# Nanobody substitutions against an Smr domain-containing protein

The target is an Smr domain-containing protein from the Terrabacteria group.

Target sequence: MRKLIDPFTVMLPHIDLHGETTMTIEYLIDSFIRDNIKLENAKVVIIHGKGSGALKNKTHEILKHNRNVSKYYIDSLNDGQTIVEINLTKL

Starting nanobody, numbered sequentially: QVQLQESGGGLVQAGGSLRLSCAASGSISSFERLGWYRQAPGKQRELVAVILRETILYADSVKGRFTISRDNAKNTVYLQMDSLRPEDTAVYYCNAARNIYGNDNYWGQGTQVTVSS

The predicted pose of the binder on its target:
Amino acid sequence: MRKLIDPFTVMLPHIDLHGETTMTIEYLIDSFIRDNIKLENAKVVIIHGKGSGALKNKTHEILKHNRNVSKYYIDSLNDGQTIVEINLTKL
Amino acid sequence: QVQLQESGGGLVQAGGSLRLSCAASGSISSFERLGWYRQAPGKQRELVAVILRETILYADSVKGRFTISRDNAKNTVYLQMDSLRPEDTAVYYCNAARNIYGNDNYWGQGTQVTVSS
Repeated sequence: MRKLIDPFTVMLPHIDLHGETTMTIEYLIDSFIRDNIKLENAKVVIIHGKGSGALKNKTHEILKHNRNVSKYYIDSLNDGQTIVEINLTKL
Repeated sequence: QVQLQESGGGLVQAGGSLRLSCAASGSISSFERLGWYRQAPGKQRELVAVILRETILYADSVKGRFTISRDNAKNTVYLQMDSLRPEDTAVYYCNAARNIYGNDNYWGQGTQVTVSS
């Protein structure tokens, strides 16, 4: 039986926050979302790692308050990353 | 392909000042991320100050005492450190990356800063 591989998830635009601190990640996430809106990418990945959960918790706080984020959830296959769906509605 | 070399470290009394320089072997004008990190003995490396495109961020422990700047004409990044404290003792590292997300980044060898009480 072949393993099911989702090539779109593997190839999604991503940012790796490993090694970042809560000091920088708000700016980085907001910029990453803005950059991907410009590129018309509606689905992106934020890699925050598993560790103490500090980067994950701060990431989710930032995403909750970003008006361009329609949905976010932990990747069921990799709990070190969050899948983000971006509302690309243009003004 | 870009080499970074820190200078300006040394021994200083508490309350004193130092200015660190990070000279790049090539142009830094297109670099979106320029930062200073430090590592004290037995501790993890921590971000001190960073320029992310046009935004400057500081660690809470240095805010109001340290100032990061860049001079694109000289391909140099500076860290002005005022009101130094013994807990600022560390090796300071310059870091540069072409985009703000940190991919394709470059590190210097570090310069020692020692603050005596």

All structures and binding effects described here come from computation rather than measurement.

## Round 1: F31L

What does F31L do in the nanobody's CDR1?

It is predicted to be neutral. Neither phenylalanine nor leucine makes steady contact with the target here. The parent sequence, meaning the best design so far, changes only when a variant improves on it, so F31 stays.

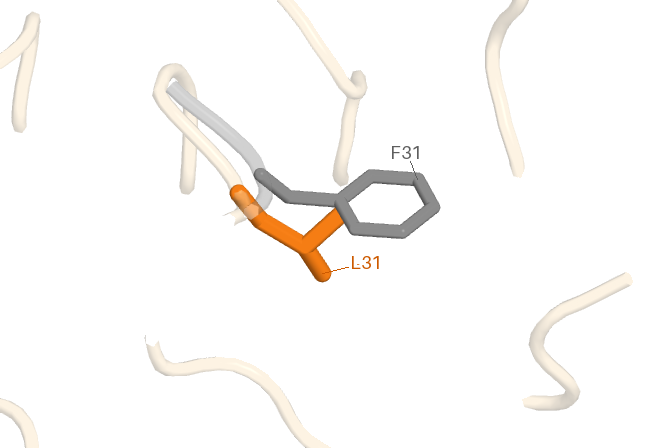
F31L, with the old side chain gray and the new one orange; target residues, blue in close-ups, are too distant to appear. Only one of the repeated predictions is pictured each time, with dashes for its possible hydrogen bonds; the discussion ignores those that don't recur across predictions.

## Round 2: A59R and Y101F

How does A59R in CDR2 fare alongside Y101F in CDR3?

The pair is predicted to be tolerated, though it is not adopted. Binder position 59 only grazes target M23 either way. Lacking the hydroxyl, F101 gives up hydrogen bonds to target D35 and the S31 and F32 backbone, and binder R53 loses its salt bridge to D35. The ring still packs against target I15 and F32 and adds L28, suggesting that aromatic packing matters more than the hydroxyl.

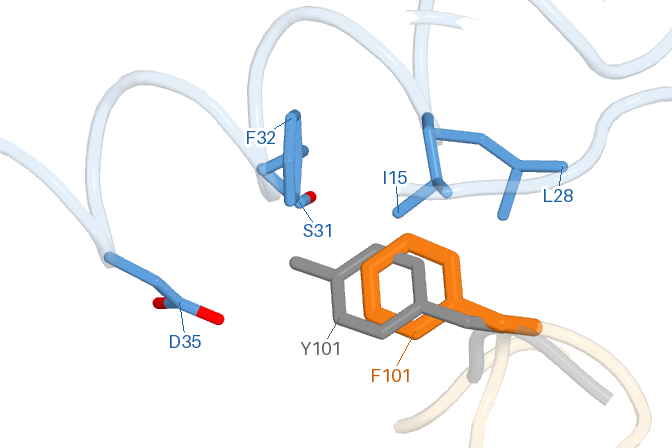
Y101F with target I15, L28, S31, F32 and D35.

## Round 3: T55L and Y101N

What happens when T55L in CDR2 accompanies Y101N?

Predicted affinity is much lower. Binder L55 rests against target Y27 as threonine does, but N101 retains only the contact with target I15. Binder E54 gains a hydrogen bond to Y27. The missing ring is a likely cause, although T55L may contribute.

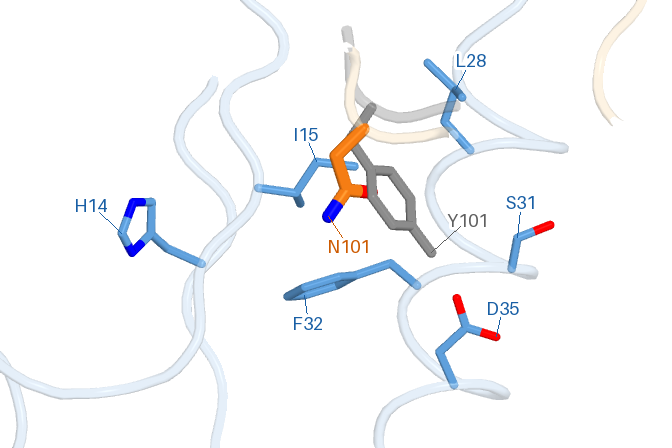
Y101N with target H14, I15, L28, S31, F32 and D35.

## Round 4: L57Y and A59G

How does CDR2 respond to L57Y with A59G?

Together they are predicted to be highly damaging. Binder Y57 extends leucine's contact with target T24 to M23 and Y27, while position 59 still just brushes M23. The contacts do not explain the loss; a poorly fitting ring or a more flexible backbone might.

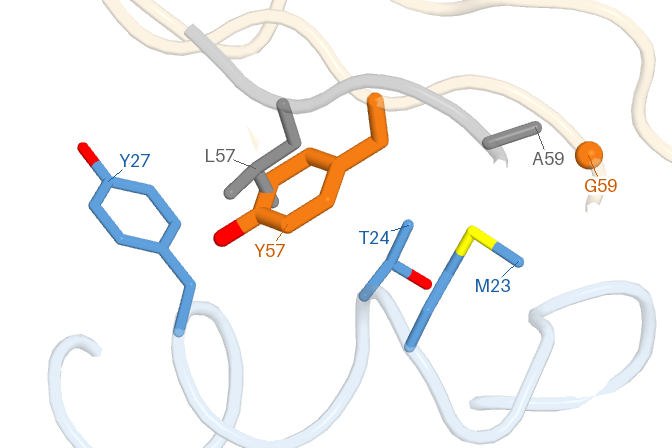
L57Y and A59G with target M23, T24 and Y27.

## Round 5: T55M and L57W

What is the effect of T55M and L57W, both in CDR2?

The combination is predicted to be harmful. Binder M55 maintains the packing on target Y27, but W57 lies against target M23 instead of T24. Tryptophan may be too bulky for leucine's place, though neither substitution is tested alone.

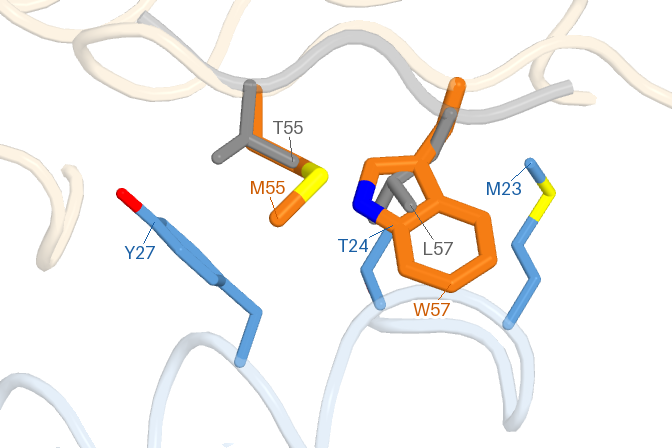
T55M and L57W with target M23, T24 and Y27.

## Round 6: A97G

Does A97G, at the base of CDR3, change anything?

It is predicted to be harmless, with no gain, so the parent sequence stands. Neither residue steadily touches the target, and alanine's methyl group appears dispensable.

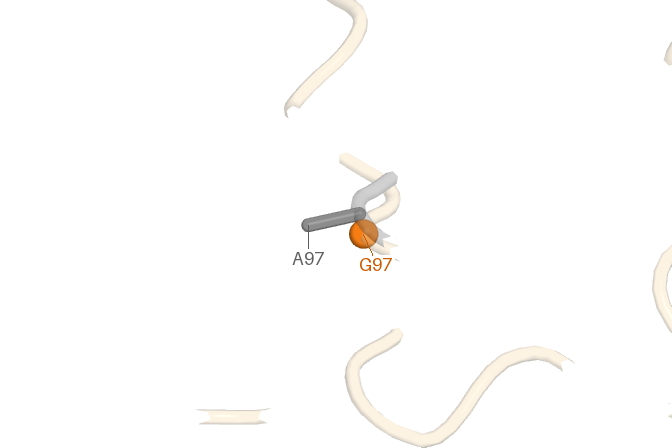
A97G, with no target residue close enough to draw.

## Round 7: R53Y and Y101N

What follows from R53Y in CDR2 together with Y101N?

A strongly deleterious effect is predicted. The variant cannot be placed reliably on the target, so its contacts are unknown. It removes both the charge that pairs with target D35 and the ring that packs on I15 and F32, plausibly undermining adjacent anchors at once.

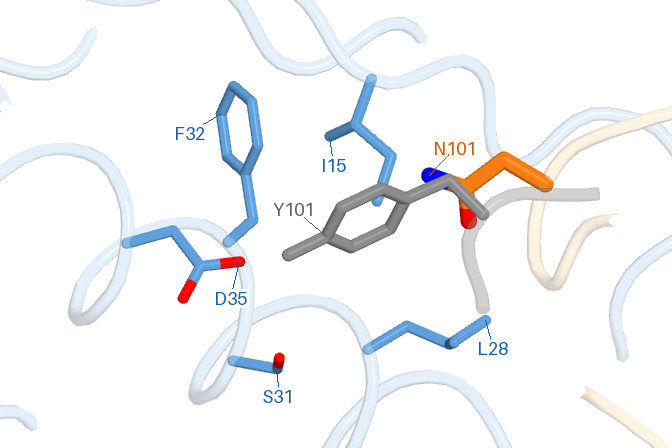
Y101N with target I15, L28, S31, F32 and D35.

## Round 8: Y58F and Y101L

How does the nanobody fare with Y58F in CDR2 plus Y101L?

Predicted affinity is lower. Either aromatic residue at binder position 58 scarcely reaches target M23. L101 packs on target I15 but loses F32 and tyrosine's hydrogen bonds, which suggests that being hydrophobic is not enough here.

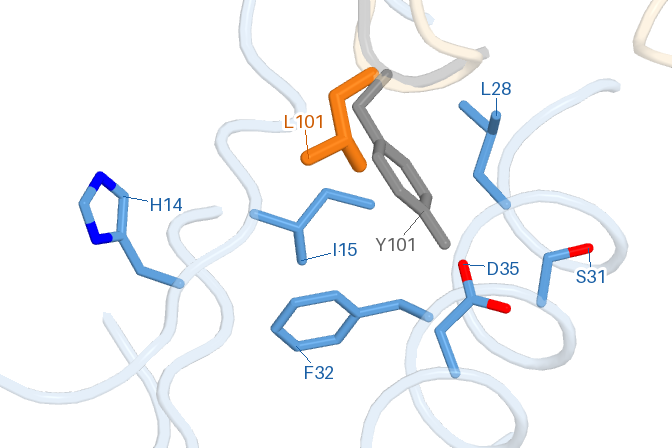
Y101L with target H14, I15, L28, S31, F32 and D35.

## Round 9: L52R and T55V

What do L52R and T55V do to CDR2?

They are predicted to be very harmful, and no dependable binding arrangement emerges. In the parent sequence, L52 packs on target Y27 and L28 and makes a backbone hydrogen bond with Y27, which T55 also touches. A long, charged arginine probably suits this hydrophobic helix surface poorly, but valine's share is unknown.

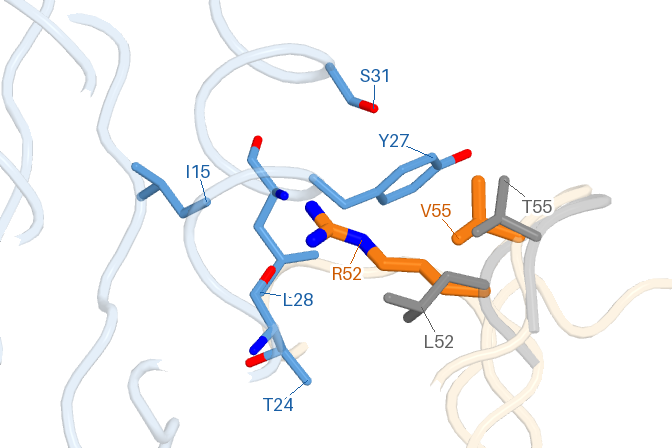
L52R and T55V, laid onto the parent sequence's pose, with target I15, T24, Y27, L28 and S31.

## Round 10: A97G and N105R

What comes of combining A97G and N105R in CDR3?

This pair is predicted to be beneficial, and both substitutions enter the parent sequence. Binder N105 has no steady contact, whereas the longer, positive R105 forms a salt bridge with E20 in a target loop. G97 still stays clear of the target and is predicted to be neutral alone, so arginine probably supplies the gain.

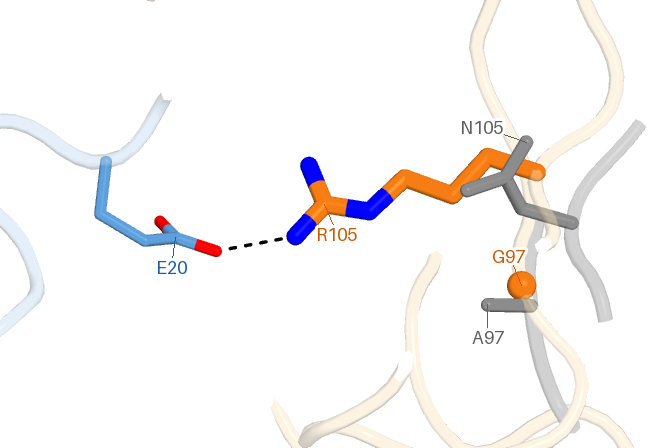
N105R and A97G with target E20.

## Round 11: R33L and Y58Q

How does R33L in CDR1 fare with Y58Q?

Predicted affinity falls sharply. Binder R33 forms a salt bridge with target E20, but L33 has no steady partner, and binder L52 slips off target L28. Position 58 remains marginal to M23. The lost charge pair is the likelier cause, implying that R105 cannot stand in for R33.

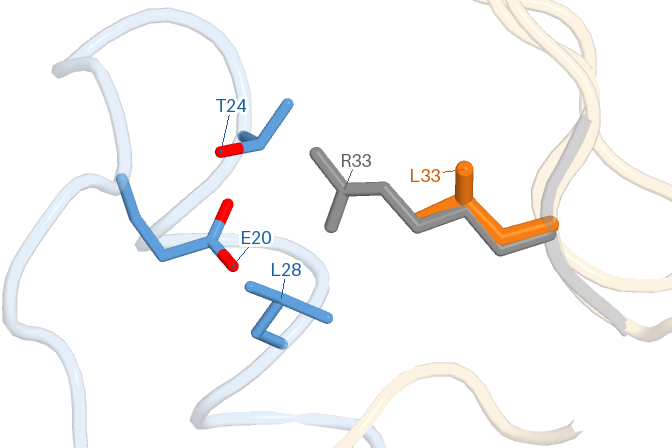
R33L with target E20, T24 and L28.

## Round 12: G102T

What does G102T do in CDR3?

It is predicted to be advantageous and joins the parent sequence. Glycine makes no steady contact, and threonine only skims target D16. However, binder Y101 gains a backbone-to-backbone hydrogen bond with D16, on a target strand, and both Y101 and binder R53 gain hydrogen bonds to target S31. Threonine may restrict the loop to a shape that positions other residues better.

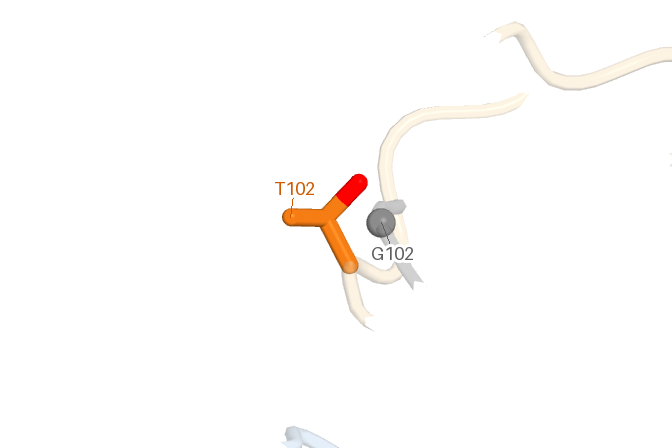
G102T, with no target residue close enough to draw.

## Round 13: Y58W and Y101D

What results from pairing Y58W with Y101D?

The substitutions are predicted to be severely damaging. Binder W58, like tyrosine, hardly meets target M23. D101 keeps only the packing on target F32 and puts a negative charge near D35. Binder R53 and N103 also lose hydrogen bonds to target S31 and D16, respectively. Charge repulsion probably compounds the loss of the ring.

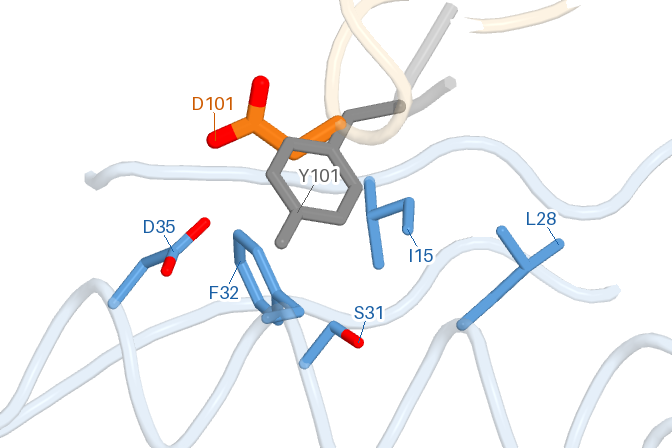
Y101D with target I15, L28, S31, F32 and D35.

## Round 14: A59W and I100Y

How does A59W combine with I100Y in CDR3?

Predicted affinity is far lower. Binder I100 packs on target L28, while Y100 also reaches I15, S31 and F32 and hydrogen-bonds to D35 and the helix backbone. These are Y101's partners, and both Y101 and R53 lose their hydrogen bonds to S31. The tyrosines may compete for one site, although W59, still barely at target M23, could share the blame.

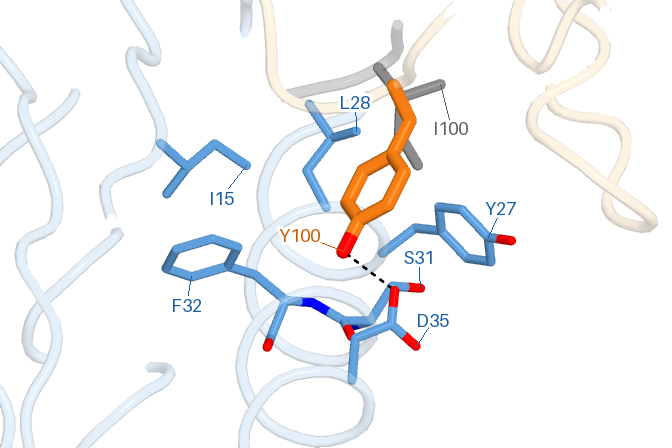
I100Y with target I15, Y27, L28, S31, F32 and D35.

## Round 15: N103T

What is the effect of N103T in CDR3?

It is predicted to be deleterious. Binder N103 packs against target D16 and hydrogen-bonds to it, whereas T103 only brushes D16 and H18. Threonine is polar too, but its hydroxyl apparently lacks the reach of asparagine's amide.

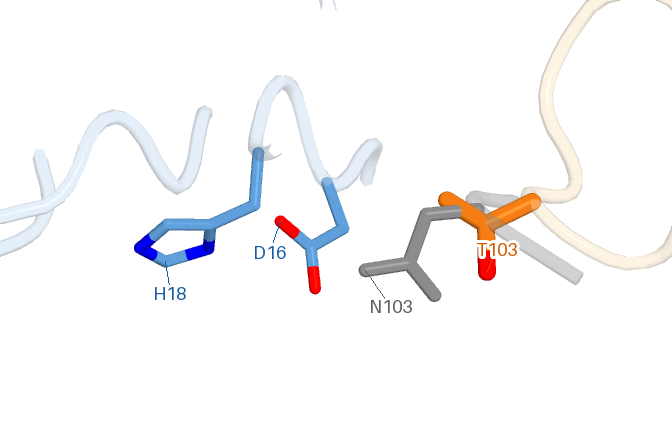
N103T with target D16 and H18.

## Round 16: L52V

How does CDR2 respond to L52V?

Predicted affinity drops steeply. Binder L52 spans target T24, Y27 and L28, while V52 keeps only the packing on Y27 and loses the backbone hydrogen bond. Valine is just one carbon smaller, so this position seems to need leucine's length as well as its hydrophobicity.

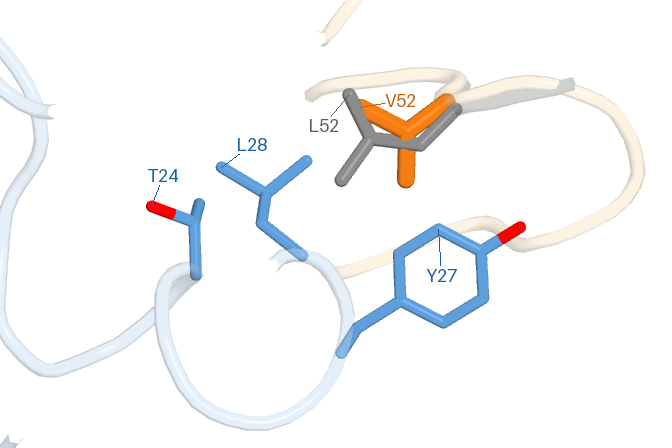
L52V with target T24, Y27 and L28.

## Round 17: L57M

What does L57M do in the same loop?

It is predicted to be tolerated, without displacing the parent sequence. Binder M57 keeps target T24 and adds M23 and Y27, while binder R53 loses its hydrogen bond to S31. A flexible chain may fit more easily here than the rings of rounds 4 and 5, though those come with second substitutions.

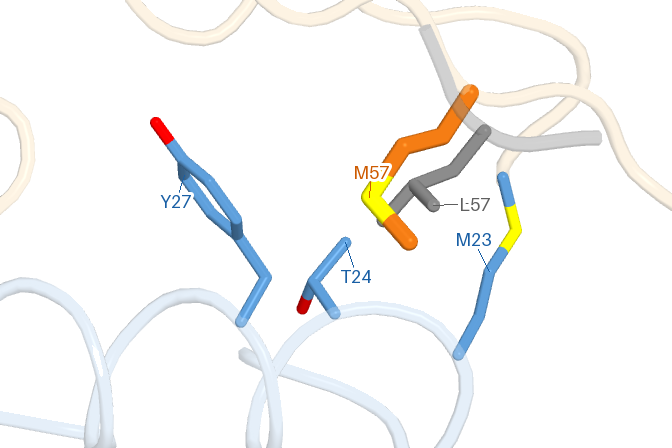
L57M with target M23, T24 and Y27.

## Round 18: I100V and Y101I

What happens with I100V and Y101I side by side in CDR3?

A large loss of affinity is predicted. Binder V100 retains target L28 and adds Y27. I101 still touches target I15 and F32 but makes none of tyrosine's hydrogen bonds, and binder N103 loses its bond to D16. Since phenylalanine is tolerated in round 2, the ring's shape may be what is chiefly missed.

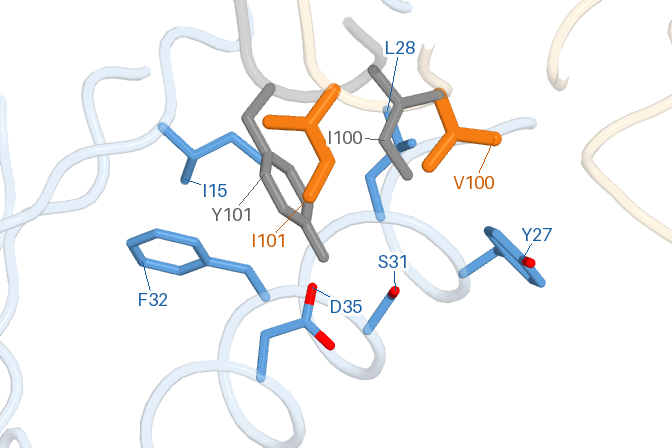
I100V and Y101I with target I15, Y27, L28, S31, F32 and D35.

## Round 19: R53K and Y58G

How do R53K and Y58G affect CDR2?

They are predicted to be neutral, leaving the parent sequence unchanged. Binder K53 preserves the salt bridge to target D35, though not the hydrogen bond to S31, so either positive residue seems to serve. G58 is as peripheral to target M23 as tyrosine, suggesting that this side chain contributes little.

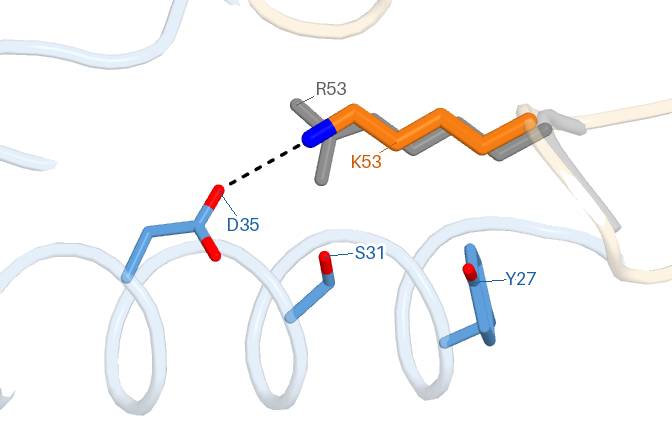
R53K with target Y27, S31 and D35.

## The resulting nanobody

The best design carries A97G, G102T and N105R. Its predicted affinity is much higher than that of the starting nanobody, and its interface is modelled with confidence.

Final sequence: QVQLQESGGGLVQAGGSLRLSCAASGSISSFERLGWYRQAPGKQRELVAVILRETILYADSVKGRFTISRDNAKNTVYLQMDSLRPEDTAVYYCNAGRNIYTNDRYWGQGTQVTVSS

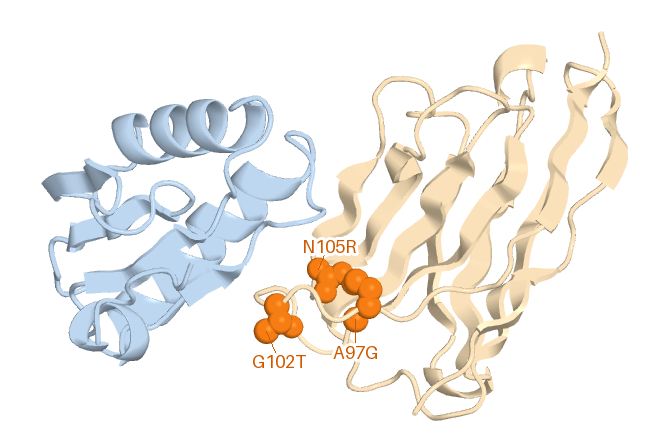
The whole final complex, with the target pale blue, the binder pale orange and side chains that differ from the start as orange spheres.

## What this target wants from a binder

The predictions favor an aromatic ring at binder position 101, against target I15 and F32, and leucine at 52, across target T24, Y27 and L28. Around these, binder I100 covers L28, T55 meets Y27, leucine or methionine at 57 meets T24, and framework L47 rests on M23.

The target's acidic residues call for complementary partners: arginines at binder positions 33 and 105 for E20, arginine or lysine at 53 for D35, and asparagine at 103 for D16. Threonine is favored over glycine at 102, probably for loop shape.

The predictions argue against valine at binder position 52 and threonine at 103. With less certainty, because the substitutions come in pairs, they also disfavor non-aromatic residues at 101, especially an acid near target D35, arginine at 52, loss of the charge at 33, and large rings at 57 or 100. Extra contacts alone do not ensure higher predicted affinity, so the existing anchors are best left room to sit as they do.